# A nanobody against prefoldin subunit 2

The target was prefoldin subunit 2 from Ochrophyta.

Target sequence: MTDSTSPPPSQQQVIQTFKQMENECRQFVTKISELEQERNEHDLVIKTLTPLPKERKAFRLVGGVLVERSVETVLPSVQENRENLVKVLTNLNDMLEKRSKETYEFKVKFNIKTEEEAKQEQKRMQEQGA

Starting nanobody, numbered sequentially rather than by an antibody scheme: QVQLQESGGGLVQPGGSLRLSCAASGSIDSGDIAGWYRQAPGKQREPVAISLSEDTIFYAEPVKGRFTISRDNAQNKVYLQMNSLKPEDTAVYYCWLFPSDSLGLSWGQGTQVTVSS

The two are predicted to dock like this:
């Protein structure tokens, strides 16, 4: 929303914005999960290759063709990729933390209630004799 | 590892526009993560705009509605269009790229953006 040149947001617009913020957080969570799975796969490869002799033959599938490599060549590449995954995951988690905080602050600022919270508030209003 | 070079920074008046460009030495695919970060003097680097894929794009709240990240696959470039610039936008802006196939994380050198009367 723009500043004082725009009408104030309606309740419908506020709820729409909040749902977009929640969806953005969910997209971060999904991407983080995908990258965590990939990091875990790299960890398994590293665990498997680390005790092997560096001259031991290791094969990779490249474009449908099995390419002969060695542990000496493959292991450092897998380790570097794993480290890059960790760096990206750190950045995405930091962003998710910020976005989650902004989403919560928006919820509080506009007094937005979840479906469960709205049900609870409706019960309280009924008990107060409204 | 893909090399990145930013350009397009400079001095601009408040309310003005700049378009940052990030040239990649290799292909940028739809599933690659690309983004722009900025670092103002005395502050930590913060995200500005991030593309988790070509179709999934986020903006930091202070720039939402004013900045637009985009890609040009034919030219291997990532852009940041910055409109309605404010003095608070003054920072060094960095491009970064994480290709989904190679997992080779790259950062650019940074380009200075100064918004001042």
């Amino acid at each position: 929303m723009t500043d004082s040149t725009s009408p104030p947001p309606s309740q419908q617009q506020v709820i729409q914005t909040f749902k977009q913020m929640e969806n953005e957080c969910r997209q971060f969570v999904t991407k983080i999960s995908e990258l965590e799975q990939e990091r875990n796969e790299h960890d398994l490869v590293i665990k498997t290759l680390t005790p092997l002799p560096k001259e031991r033959k290791a094969f990779r599938l490249v474009g449908g063709v099995l390419v002969e490599r060695s542990v000496e060549t493959v292991l450092p590449s897998v380790q570097e990729n794993r480290e890059n995954l960790v760096k990206v995951l750190t950045n995405l988690n930091d962003m998710l933390e910020k976005r989650s905080k902004e989403t919560y602050e928006f919820k509080v600022k506009f007094n937005i209630k979840t479906e469960e919270e709205a049900k609870q508030e409706q019960k309280r209003m009924q008990e107060q004799g409204a | 590892q893909v090399q990145l070079q930013e350009s397009g920074g400079g001095l601009v008046q408040p309310g003005g526009s700049l378009r940052l460009s990030c040239a990649a030495s290799g292909s940028i695919d739809s599933g690659d993560i690309a983004g722009w970060y900025r670092q103002a003097p005395g502050k930590q680097r913060e995200p500005v705009a991030i593309s988790l894929s070509e179709d999934t794009i986020f903006y930091a709240e202070p720039v939402k509605g004013r900045f637009t990240i985009s890609r040009d696959n034919a030219q291997n470039k990532v852009y940041l269009q910055m409109n309605s610039l404010k003095p608070e936008d003054t920072a060094v802006y960095y491009c970064w790229l994480f290709p989904s196939d190679s997992l080779g994380l790259s950062w650019g050198q940074g380009t200075q953006v100064t918004v001042s009367s």

All structures and binding outcomes described here were predicted by computation, and none was measured.

## CDR3 and the target helix around N84

The first variant carried F98W in CDR3. In the starting nanobody, which served as the first template, F98 rested against target residues N84, L85 and V88. The variant ranked far lower and was discarded. It could not be placed reliably on the target, so there were no new contacts to interpret. One possibility is that the larger indole did not fit the space occupied by the phenyl ring.

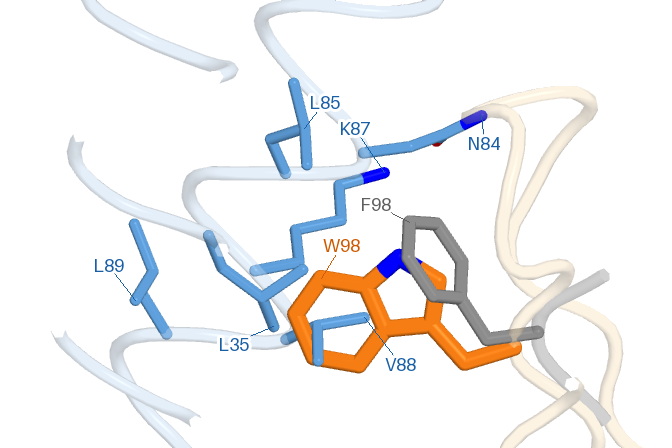
F98W laid onto the template's pose, with the old side chain in gray, the new one in orange and target residues, including N84, L85 and V88, in blue. Only one of the repeated predictions is pictured each time, with dashes for its possible hydrogen bonds; the text follows the consensus of the predictions, so the two can differ.

L105W replaced a CDR3 leucine that lay against N84, K87 and V88 of the same target helix. Predicted binding was much weaker, and the template kept its leucine. No convincing complex emerged, perhaps because a broad, rigid ring could not be accommodated so close to the helix.

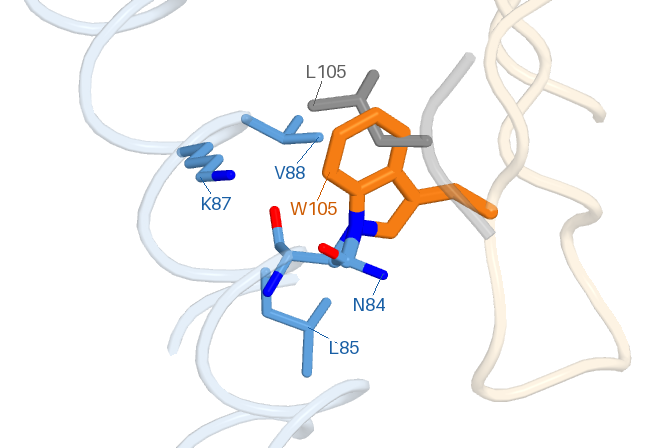
L105W beside target residues N84, L85, K87 and V88.

L105I exchanged that leucine, with its contacts to target N84, K87 and V88, for its isomer. This variant also ranked far below the template and had no dependable binding mode. Isoleucine matches leucine in size but branches at the beta carbon, next to the backbone, which suggests that shape mattered here and that hydrophobicity alone was not enough.

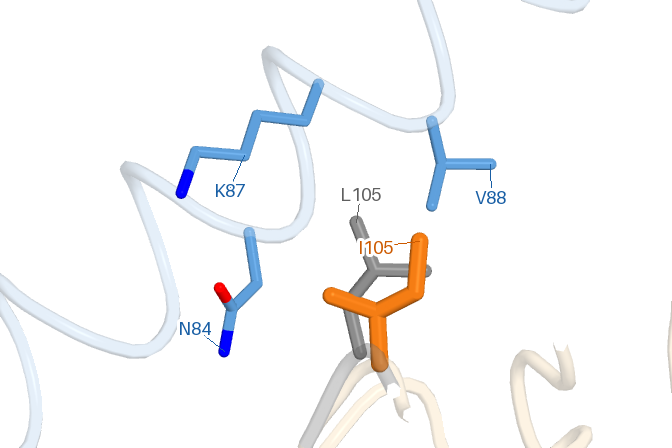
L105I with target residues N84, K87 and V88.

G104D put an acidic side chain on a CDR3 glycine that only grazed target N84. The ranking was essentially unchanged, and the template stayed as it was. The aspartate made marginal contact with target N81 and N84, probably too little to add a useful interaction.

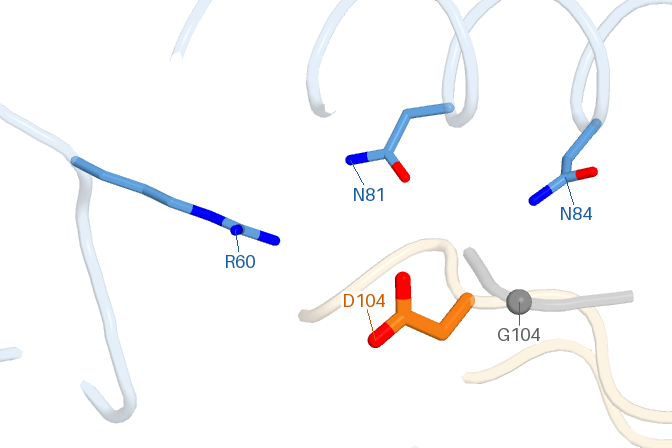
G104D near target residues R60, N81 and N84.

F98K put a flexible, positively charged chain in place of the ring that covered target N84, L85 and V88. The replacement was predicted to impair binding severely, and it left the nanobody's position uncertain. A likely cost was bringing a charge against the nonpolar L85 and V88 while giving up a flat hydrophobic face.

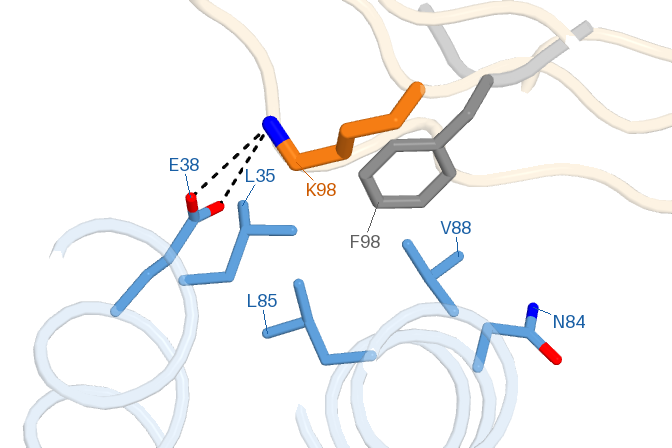
F98K among target residues L35, E38, N84, L85 and V88.

S102L introduced a larger, nonpolar residue where a CDR3 serine had brushed target N81. The variant ranked far lower, with no trustworthy model of the complex. So faint an original contact did not explain the loss, although serine may have helped the loop hold its shape.

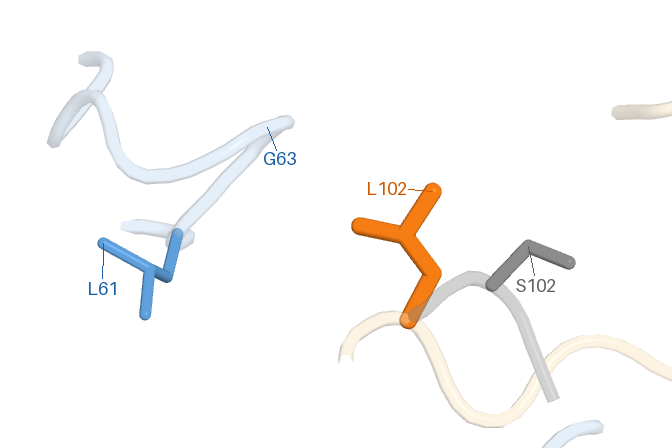
S102L with target residues L61 and G63.

## CDR2 and the surface around target F28

In CDR2, F58K replaced a ring that leaned on target E24, Q27 and F28. Predicted binding became much weaker, and no reliable arrangement of the two proteins was found. Lysine could in principle have paired with E24, but any such attraction apparently did not make up for the lost nonpolar contact with F28.

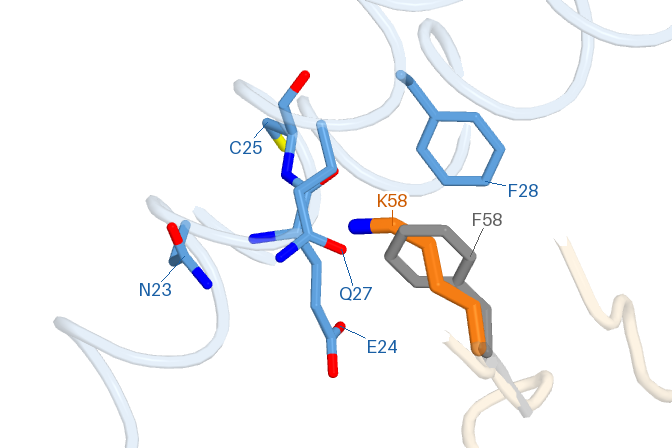
F58K laid onto the template's pose, near target residues E24, C25, Q27 and F28.

L52H changed a CDR2 leucine nestled among target F28, K31 and L92. This variant fell far below the template in rank and could not be positioned with confidence. F28, L92 and the hydrocarbon stem of K31 offered largely nonpolar surroundings, which probably suited an aliphatic chain better than a polar imidazole ring.

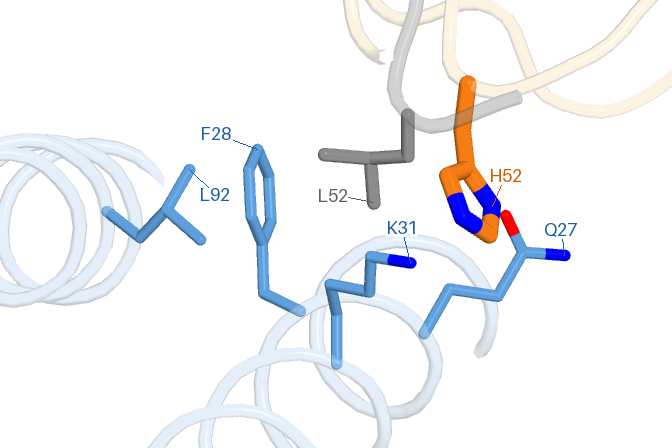
L52H laid onto the template's pose, with target residues Q27, F28, K31 and L92.

## CDR3 near target L85

F98R substituted arginine for the CDR3 phenylalanine that contacted target N84, L85 and V88. Predicted binding was far weaker, again without a credible complex, so the starting sequence remained the template. With tryptophan, lysine and arginine all disfavored, this site appeared to need both the nonpolar character and roughly the dimensions of phenylalanine.

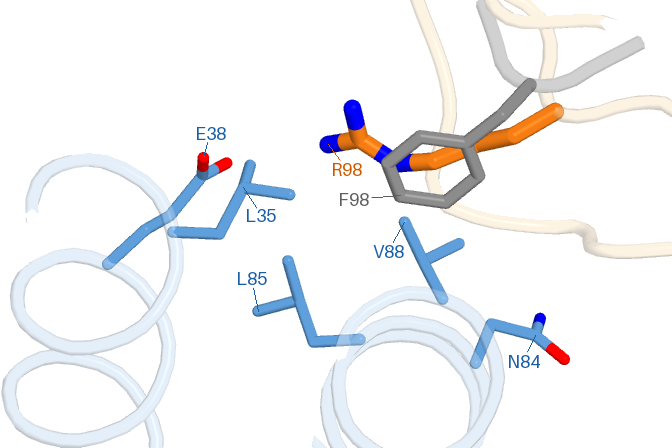
F98R among target residues L35, E38, N84, L85 and V88.

L103Y replaced a CDR3 leucine that touched target E38, N81 and L85 and made a backbone hydrogen bond with N84. The variant ranked higher and became the new template. Tyrosine preserved those interactions, reached target H42 and formed a hydrogen bond with E38. It probably suited this mixed surface because its ring could cover L85 while its hydroxyl group engaged the carboxylate.

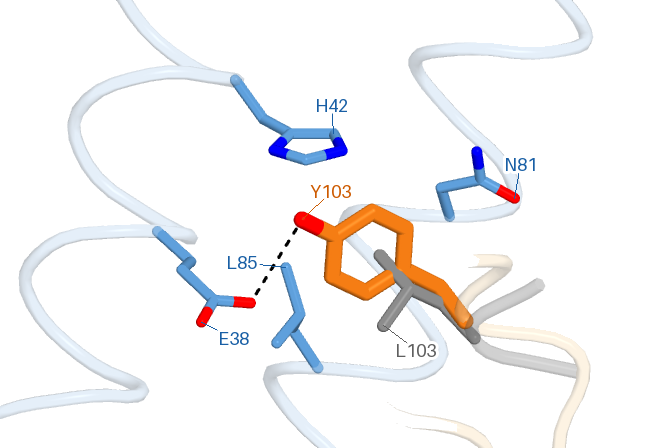
L103Y with target residues E38, H42, N81 and L85.

## CDR2 and CDR3 along the target helices

F58Q was made on the template containing Y103, in which the binder's F58 lay against target F28 and R99. It was predicted to impair binding and was not kept. Glutamine touched the same residues. Elsewhere, binder I50 reached target N91, and binder T56 met F28 and hydrogen bonded to Q27, while binder P47 lost contact with target M95. A polar amide was presumably a poorer partner for F28, and the new contacts did not appear to compensate.

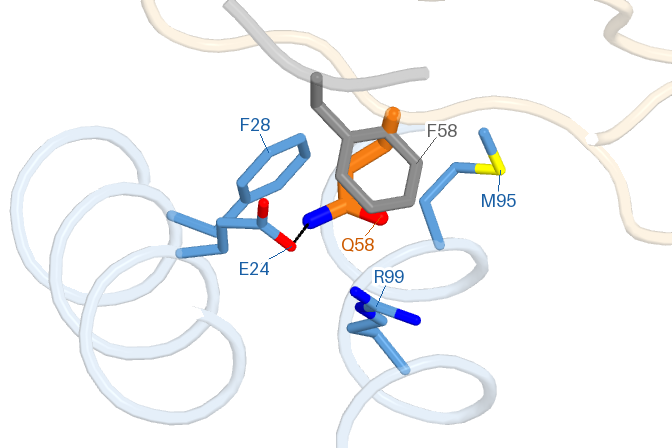
F58Q beside target residues E24, F28, M95 and R99.

Y103R replaced the CDR3 tyrosine that hydrogen bonded to target E38, contacted H42, N81 and L85, and held N84 through a backbone hydrogen bond. The variant ranked far lower, so tyrosine stayed. The prediction gave no settled placement and thus no evidence of a salt bridge to E38. Since leucine and tyrosine both fitted, the site may have needed an uncharged, largely hydrophobic side chain next to L85.

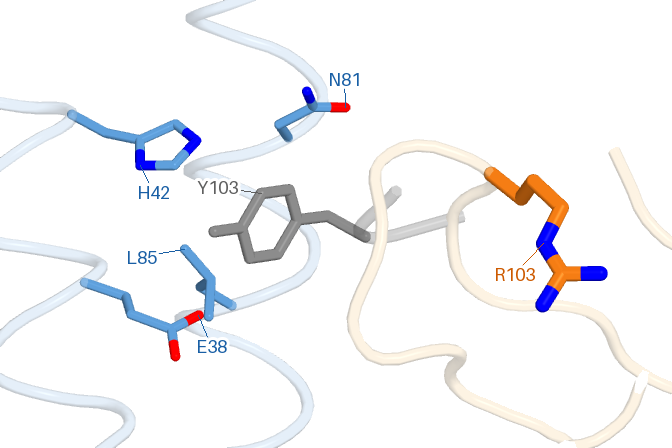
Y103R laid onto the template's pose, with target residues E38, H42, N81 and L85.

G104V added a branched side chain to the neighboring glycine, which had only fleeting contact with target N84. Predicted binding was weaker, and glycine was retained. Valine scarcely reached target N81 and N84, although binder G31 gained a backbone hydrogen bond with target K31. These contacts did not account for the decline. Because aspartate had been tolerated on the earlier template, strain from beta branching was a more plausible cause than a strict need for glycine.

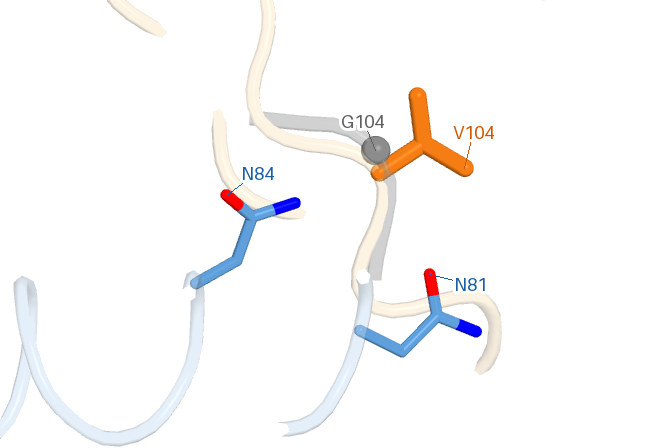
G104V near target residues N81 and N84.

## CDR2 between target F28 and the helix carrying M95

L52V shortened the CDR2 side chain that sat among target F28, K31 and L92. The variant ranked about level with the template and was not adopted. Valine kept the same partners. Binder G31 gained a backbone hydrogen bond with target K31, and binder T56 and F58 reached target F28 and K98, respectively. Meanwhile, binder P47 parted from target M95, and binder L105 from K87 and V88. Taken with the histidine result, this suggested that aliphatic character mattered more than exact length at position 52.

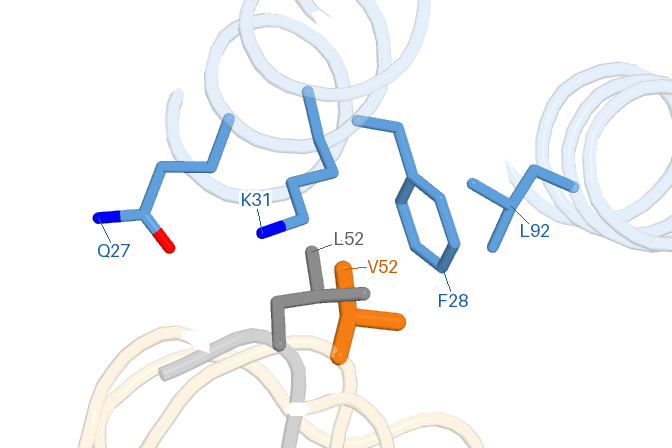
L52V with target residues Q27, F28, K31 and L92.

F58M exchanged the ring resting on target F28 and R99 for an unbranched, sulfur-containing chain. The replacement was predicted to improve binding, and it joined Y103 in the template. Methionine kept F28 and R99 and also contacted target E24, C25, M95 and L96, spanning the helices. Binder P47, A60 and W96 gained contacts with target D94, M95 and N91, respectively. A flexible, nonpolar chain probably settled into this groove more closely than a ring could, without the polarity of glutamine or the charge of lysine.

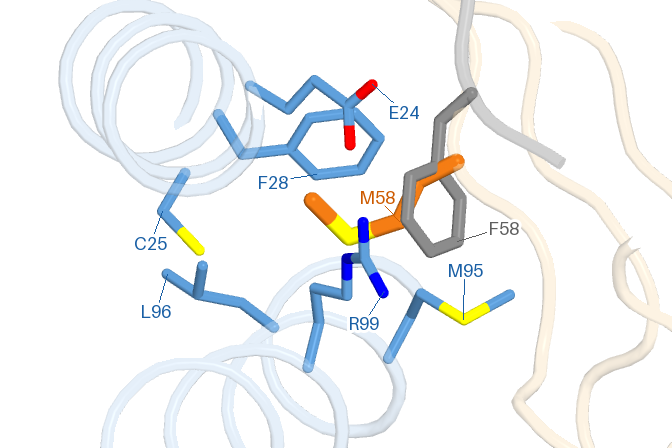
F58M among target residues E24, C25, F28, M95, L96 and R99.

M58W then placed an indole where methionine had touched target E24, C25, F28, M95, L96 and R99. The variant ranked lower, leaving methionine in place. Tryptophan retained only F28 and M95. Binder Y37, P47 and I50 also lost their packing against target N91, D94 and F28, respectively, though binder G31 and S102 gained backbone hydrogen bonds with target K31 and N81. The bulky ring may have been unable to enter the groove and shifted the nanobody as a result.

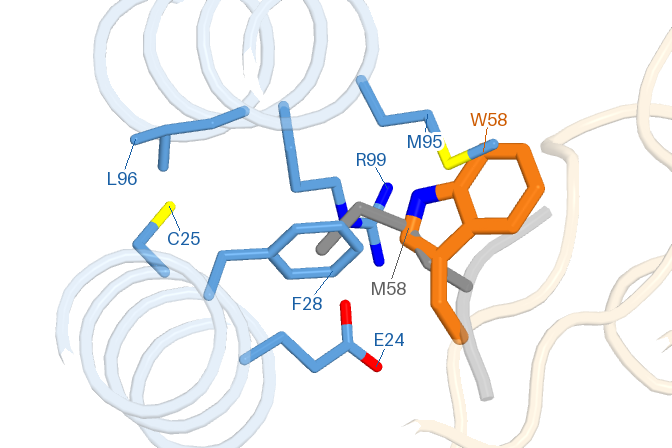
M58W among target residues E24, C25, F28, M95, L96 and R99.

## The ends of CDR3 and target N84 to N91

W96A reduced a CDR3 tryptophan that lay against target N91 to a methyl side chain. Predicted binding weakened, and the template was unchanged. Alanine made no consistent contact with the target. Binder P47 and A60 lost target D94 and M95, binder I50 moved from target F28 to N91, and binder T56 picked up F28. The tryptophan therefore seemed both to supply a contact and to help seat the adjoining framework.

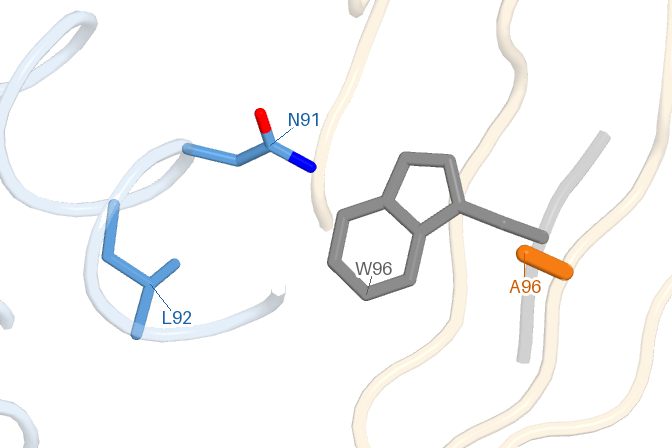
W96A with target residues N91 and L92.

L105N put a polar amide in place of the leucine that met target N84, K87 and V88. Predicted binding was about the same, and the template kept leucine. Asparagine still contacted N84 and K87 but not V88. Binder Y59 gained a backbone hydrogen bond with target R99, while binder Y37 lost its hydrogen bond to N91, and binder P47 and M58 lost D94 and L96. Asparagine resembles leucine in branching at the gamma carbon, so shape may explain why it was tolerated when isoleucine and tryptophan were not, although those were tested on an earlier template.

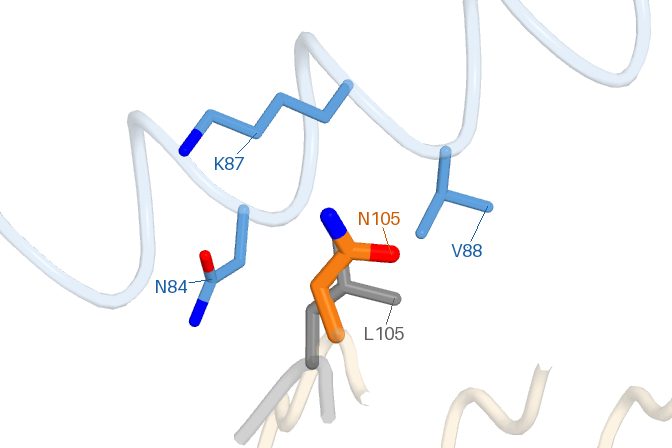
L105N beside target residues N84, K87 and V88.

## The interface as a whole

The best design combined L103Y and F58M. It ranked far higher than the starting nanobody, and its interface was predicted with confidence.

Final sequence: QVQLQESGGGLVQPGGSLRLSCAASGSIDSGDIAGWYRQAPGKQREPVAISLSEDTIMYAEPVKGRFTISRDNAQNKVYLQMNSLKPEDTAVYYCWLFPSDSYGLSWGQGTQVTVSS

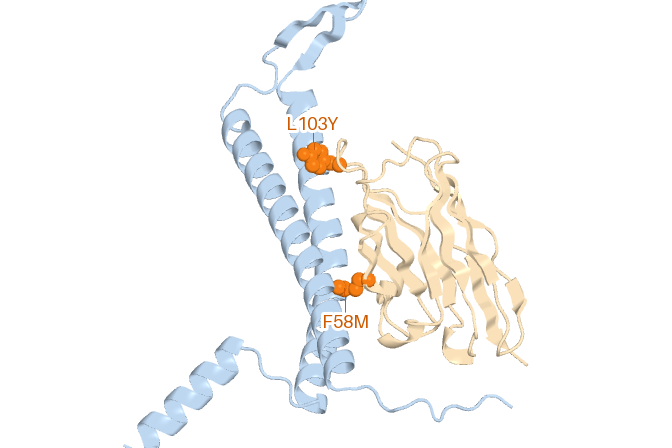
The whole final complex, with the target in pale blue, the binder in pale orange and the side chains from F58M and L103Y as orange spheres.

The predictions favored a binder that covered the nonpolar strip along the target's helices and made hydrogen bonds at its edges. In CDR2, this meant a flexible, nonpolar methionine at position 58, between target F28, M95 and L96, and an aliphatic leucine or valine at 52, against target F28, K31 and L92. In CDR3, it meant phenylalanine at 98 over target L85 and V88, tyrosine at 103 to reach target E38 and H42, and tryptophan rather than alanine at 96 beside target N91. Position 105 accepted the similarly shaped leucine and asparagine. Binder I33, Y37, P47 and I50 also lined the modelled interface, but their preferences were not tested.

The predictions argued against positive charge at binder positions 58, 98 and 103, even with a target glutamate nearby, and against tryptophan at 58, 98 and 105. They also disfavored the polar histidine at 52 and glutamine at 58, beta branching at 104 and 105, and leucine in place of the lightly contacting S102. What they favored were uncharged side chains that kept a position's existing contacts and had the shape to extend them.